Client: Which surface of the target does the binder cover? The target is a GNAT superfamily N-acetyltransferase from Microbacteriaceae.

Target sequence: MDAETGAMYAVFTNGRTPEQRAAIDDALSVDPAEITDTLLALEDGVAAGTASLRPFGDELEVKKVFVAVPFRGQGLSRRIMLELEGIARVRGVASLVLQTGPLQVPAIRLYESLGYVRIEPYGKYGVIEDTLCFRKVLD

Starting 66-residue minibinder: VSKKAREKGFYPPHVKPFIEDGKIKFRAHPDDDEEPTPEQKEFLRRVWLTPSFGGYDKEYNMVTYN

Backbone model:
């Protein structure tokens, strides 16, 4: 875990019991076997970013979104998210869902700019106080 | 996606994670014709070993995983 990610985790877990932290860890866990698709964004053959999709009922959930530090600030995450939408449409899936933390203001703005709207926490995310969940209905 | 389109950097390779002997591994998705390189697989492995927090970075950089 890098220092930036570790600092955010420490802030997020402050004031929680060990049981609450375990439930949050369980809610945030991702089994690789559930993943139907993983994108690997390349710049001149070098891995620059990634994102994955897993089923959630008749929808697909976006998970494991990451852009490596040298490639940030170039619109790569927007391109990755748009490519995930294309995959979902080819699969006949009506919507994408995702969860994010409340401190991720730039991510929230990106999702809203892409047409995601706030929804109530879904799946296991209801155990995470202050979590933000979003859905985008695909045409 | 074709190798030609991928060389332009606009069409990310499509991979499939799986579990083999209790370890996460990666192969080309059935819809793709090229395996990720060892270096590309190592990048994916490191992302998958990092705990998820959910979220998105400022200006399209990610500091938290969904």

Consultant: The binder's first strand pairs with the target strand carrying T38 and L40, its second helix covers target L40, T50 and F66, and its tail reaches target V65. All structures and binding effects here are computed, not measured. Each mutant alters the template, the best binder so far, which stays the same unless I say otherwise.

Client: Does F43Y/L44M/Y60F weaken or strengthen association with the target?

Consultant: It is predicted to weaken it greatly. In the binder's second helix, Y43 loses phenylalanine's contacts with target G49 and F66, M44 loses target T50, and the pose shifts. Loop position 60 has no steady contact either way. The added hydroxyl or more flexible side chain may fit poorly, but neither is tested alone.

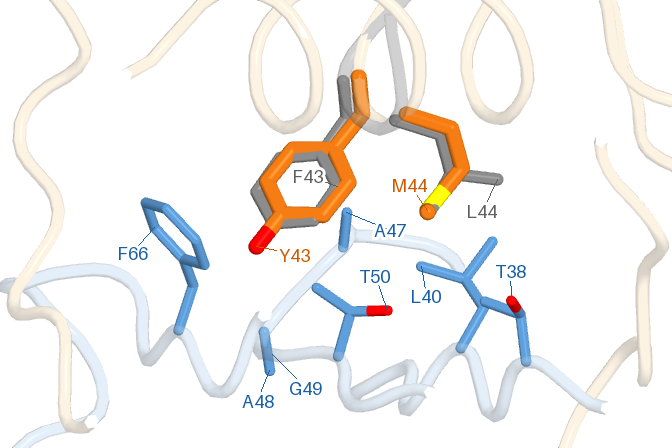
F43Y and L44M near target L40, T50 and F66, with old side chains gray, new ones orange and target residues blue. In every panel, a dashed line is a polar contact in that particular model; the text follows the consensus of the predictions, so the two can differ.

Client: Any binding penalty from F53R?

Consultant: None predicted, and no bonus either. The loop phenylalanine only grazes the target, including L28, while arginine lies against target Y9 without evident benefit.

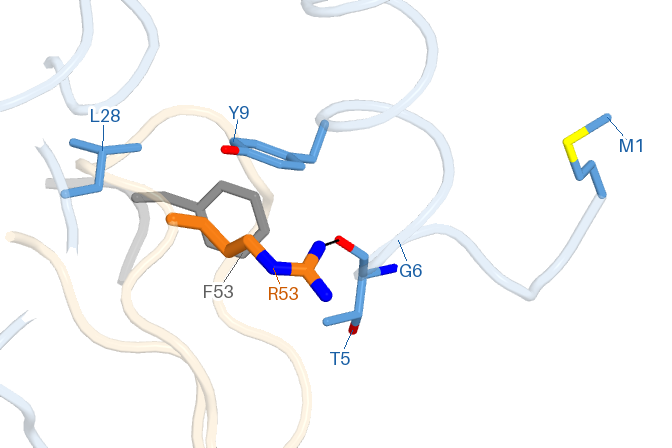
F53R beside target Y9 and L28.

Client: What consequence does W48F/F53R/T64I have?

Consultant: Predicted binding becomes stronger, and this becomes the template. In the second helix, F48 keeps tryptophan's contacts with target P32, I35 and K64 but gives up V30. R53 meets target Y9, and I64, in the last strand, adds packing on target K64 and F66. Binder V47 also gains a backbone hydrogen bond to target K64. The credit cannot yet be divided.

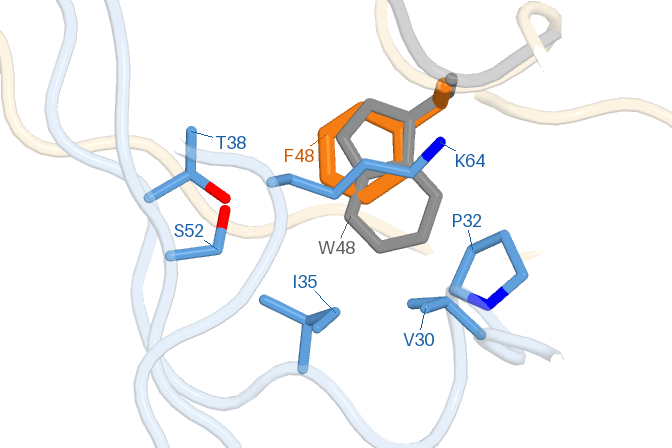
W48F among target V30, P32, I35 and K64.

Client: Is the reversion I64T expected to increase affinity?

Consultant: No change is expected, although threonine gives up the packing on target K64 and F66. With F53R also neutral alone, W48F is the likeliest source of the earlier gain, perhaps because a smaller ring seats better.

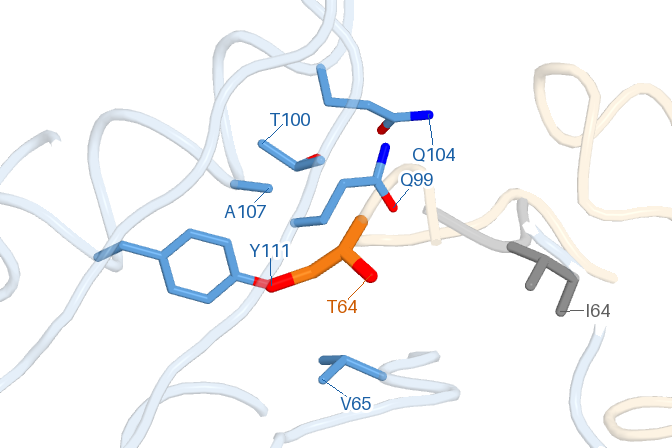
I64T near target V65 and Q104, with the old binder overlaid on the new pose.

Client: Does F48V/R53Y/I64A leave affinity intact?

Consultant: No, predicted affinity drops sharply, and no reliable pose emerges. Positions 53 and 64 have tolerated other changes, so I suspect valine is too small to replace the ring against target P32, I35 and K64.

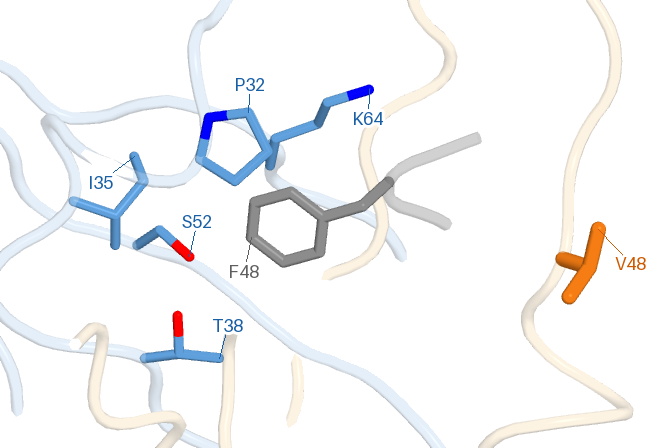
F48V overlaid on the template's pose, near target P32, I35 and K64.

Client: Gain, loss or no change from I64V?

Consultant: No predicted change. Valine only brushes target V65 and F66, again suggesting that isoleucine's extra packing is dispensable.

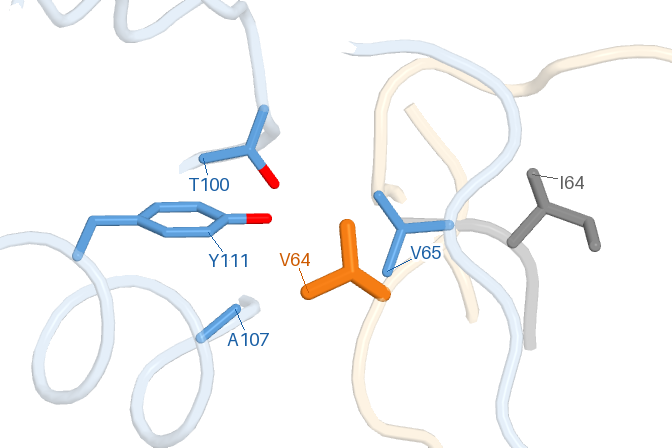
I64V near target V65 and A107, with the old binder overlaid on the new pose.

Client: Does H14V weaken or strengthen association?

Consultant: Neither, in the prediction. This first-strand histidine hydrogen-bonds to target D37 and touches L39 and I87. Valine keeps only packing on D37, so that hydrogen bond appears expendable.

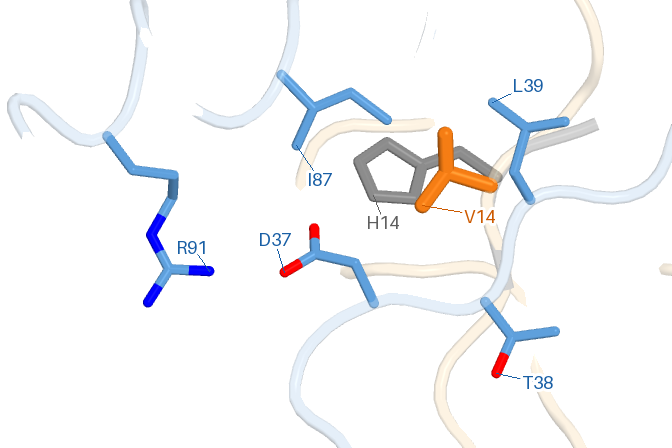
H14V facing target D37, L39 and I87.

Client: Any penalty from Q40S?

Consultant: None is predicted, nor any bonus. The helix glutamine rests on target L40 and L42, which serine scarcely reaches, so that packing probably contributes little.

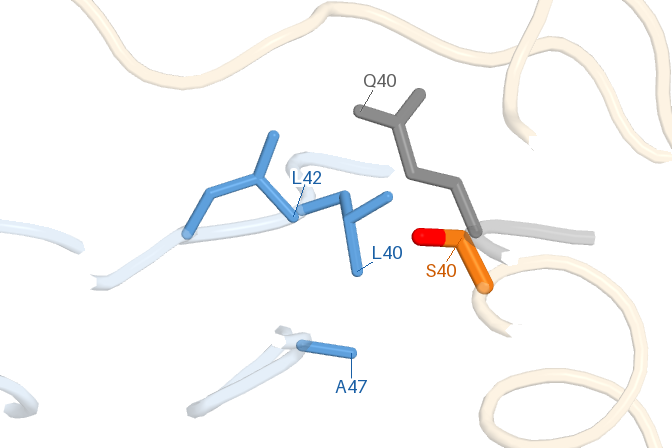
Q40S beside target L40, L42 and A47.

Client: What does N61T do to binding?

Consultant: Modelled binding is unchanged. The loop asparagine only skims target D2, F66 and V69, and threonine skims just F66, so little is at stake.

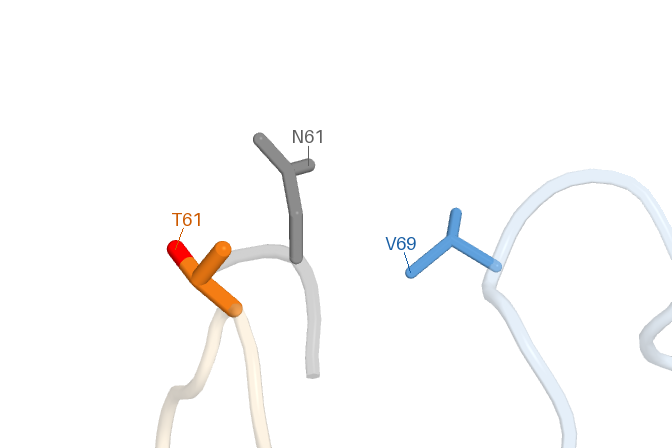
N61T near target V69.

Client: Should I24V/R53N/M62F increase affinity?

Consultant: No change is expected. Binder V24 still touches target P32 and binder F62 still covers target F66, so both strand positions seem to accept another hydrophobic residue. N53 loses target Y9 at no apparent cost.

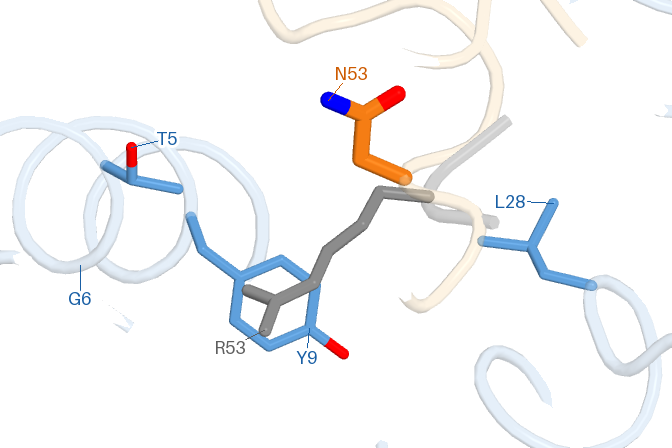
R53N near target Y9 and L28.

Client: Is affinity intact with P51L?

Consultant: No, predicted affinity falls steeply, with no dependable pose. The proline hardly meets target K64, so contacts don't explain this. Its ring restricts the backbone and may shape the loop after the second helix.

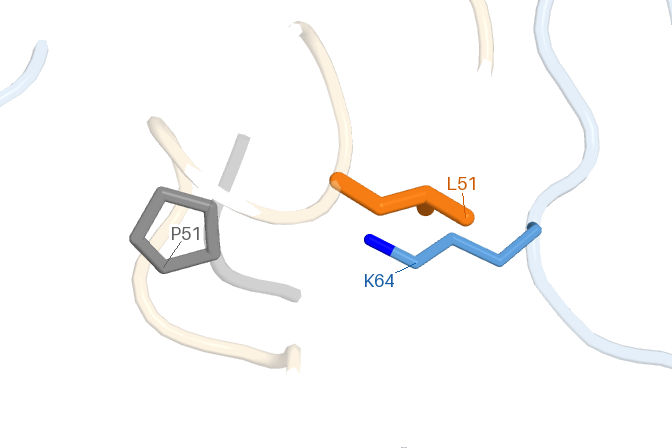
P51L overlaid on the template's pose, near target K64.

Client: Gain, loss or no change from F43Q/P51Q/I64K?

Consultant: A large predicted loss, and the model cannot place the binder confidently. Polar Q43 replaces a ring packed on target L40, A47, G49, T50 and F66, the loop proline goes, and lysine at 64 brings positive charge near the target's own K64. Any of these could contribute.

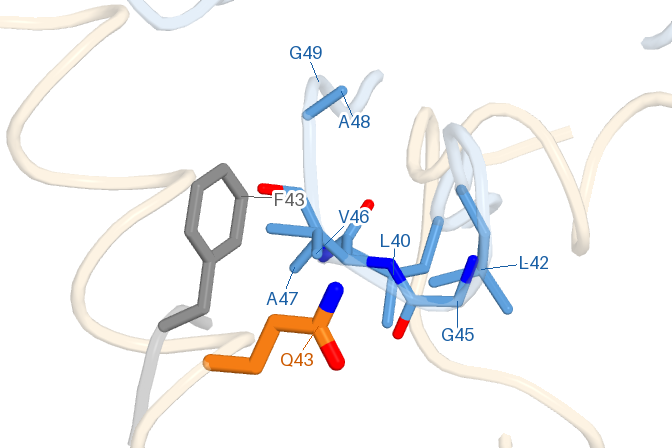
F43Q overlaid on the template's pose, near target L40, A47 and G49.

Client: Does K16N/Q40N/T50S weaken or strengthen association?

Consultant: It weakens it, as modelled. In the first strand, N16 loses lysine's hydrogen bond to the target I35 backbone and its packing on T36. Binder N40 keeps target L40 but not L42, and binder S50 keeps the backbone bond to target K64. Since serine is tolerated at 40, I suspect the lost reach of K16, though it is not isolated.

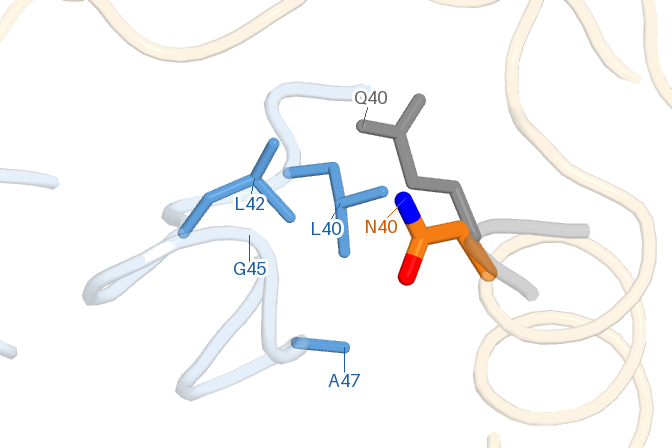
Q40N beside target L40, L42 and G45.

Client: Any penalty from K58N?

Consultant: No predicted penalty or bonus. The loop lysine leans on target M8 and asparagine hardly does, suggesting a peripheral contact.

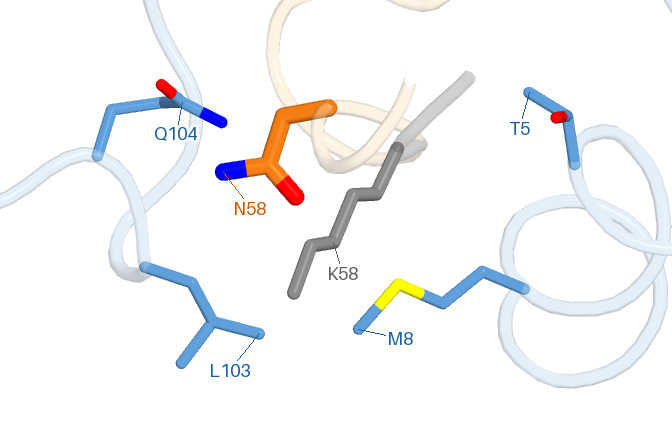
K58N near target T5 and M8.

Client: What follows from F43P/S52D/N66E?

Consultant: Predicted binding becomes much weaker, with no trustworthy pose. Proline removes the ring at 43 and may disrupt the helix. Aspartate charges a lightly contacting loop position. Glutamate replaces the terminal asparagine, which hydrogen-bonds to target Y111 and the backbone of K64, V65 and Q99. The effects cannot be separated.

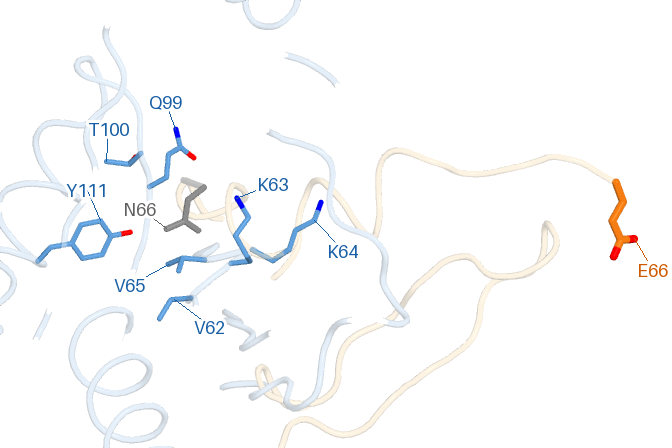
N66E overlaid on the template's pose, among target K64, V65, Q99 and Y111.

Client: Is P13L expected to increase affinity?

Consultant: Yes, an increase is expected, and it joins the template. Both residues pair with the target L40 backbone and pack on L40 and L42. The new contacts lie nearby: binder G9 hydrogen-bonds to target D44, and binder F10 meets target E83. Leucine has the backbone NH that proline lacks and suits a strand better, which may help the pairing extend.

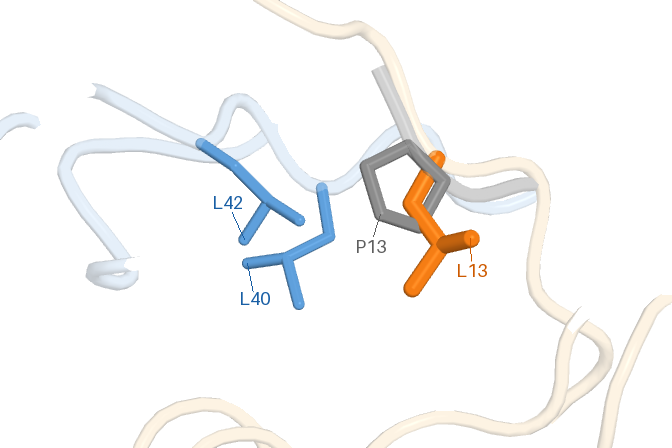
P13L against target L40 and L42.

Client: Does L13P/N61D/I64N leave affinity intact?

Consultant: No, computed affinity drops. Binder D61 keeps its backbone pairing with target V69, and binder N64 still touches target F66. With proline back, however, binder G9 and Y11 lose their backbone bonds to target D44 and L42. That fits the strand explanation, although the other mutations may contribute.

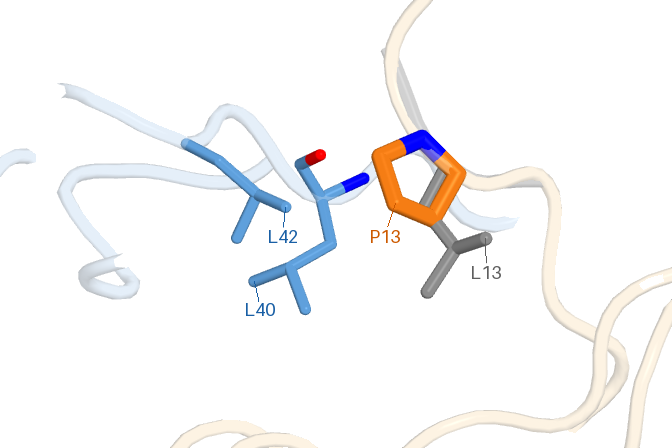
L13P against target L40 and L42.

Client: Gain, loss or no change from G9Y/F48W/N61I?

Consultant: A predicted loss. Tyrosine at 9 forfeits glycine's bonds to target D44, and isoleucine at 61 loses the pairing with target V69. Binder W48 regains target V30, but the pose shifts and binder L44 and V47 each lose a contact. This fits a preference for phenylalanine at 48 without proving it.

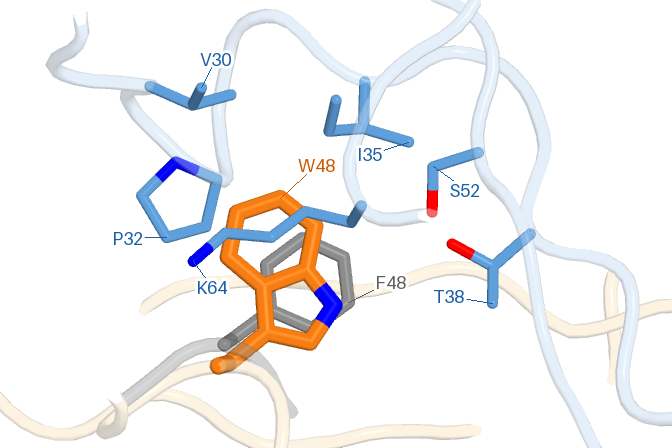
F48W among target V30, P32, I35 and K64.

Client: Which design is best overall?

Consultant: The one carrying P13L/W48F/F53R/T64I, predicted to bind far better than the start, with a confidently modelled interface.

Final sequence: VSKKAREKGFYPLHVKPFIEDGKIKFRAHPDDDEEPTPEQKEFLRRVFLTPSRGGYDKEYNMVIYN

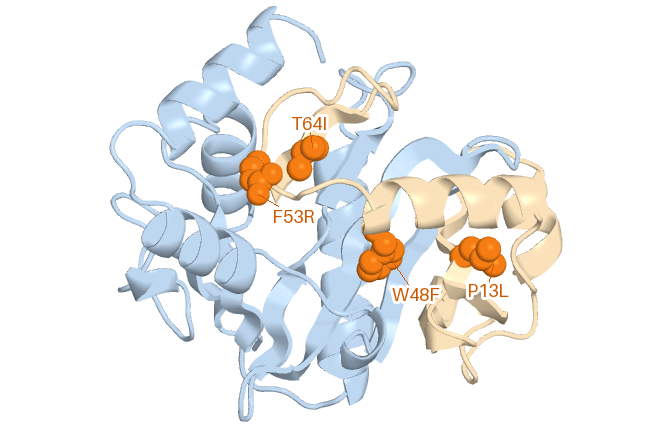
The final complex, target pale blue and binder pale orange, with side chains that differ from the start as orange spheres.

Client: So what does this target want from a binder?

Consultant: The predictions favor backbone pairing at both ends: binder residues 9 to 15 along target T38 to D44, with leucine rather than proline at 13, and the tail along target K64 to V69. Between them, they favor a hydrophobic helix face, with binder F43 and L44 on target L40 and T50, and binder F48 on target P32, I35 and K64. Proline at 51 should stay.

Binder G9, K16 and N66 are worth keeping for their hydrogen bonds, though each is changed only in combination. Binder positions 14, 24, 40, 53, 58, 61, 62 and 64 each tolerate some substitution. The predictions argue against leucine at 51 and, less directly, against replacing F43 or putting valine or tryptophan at 48.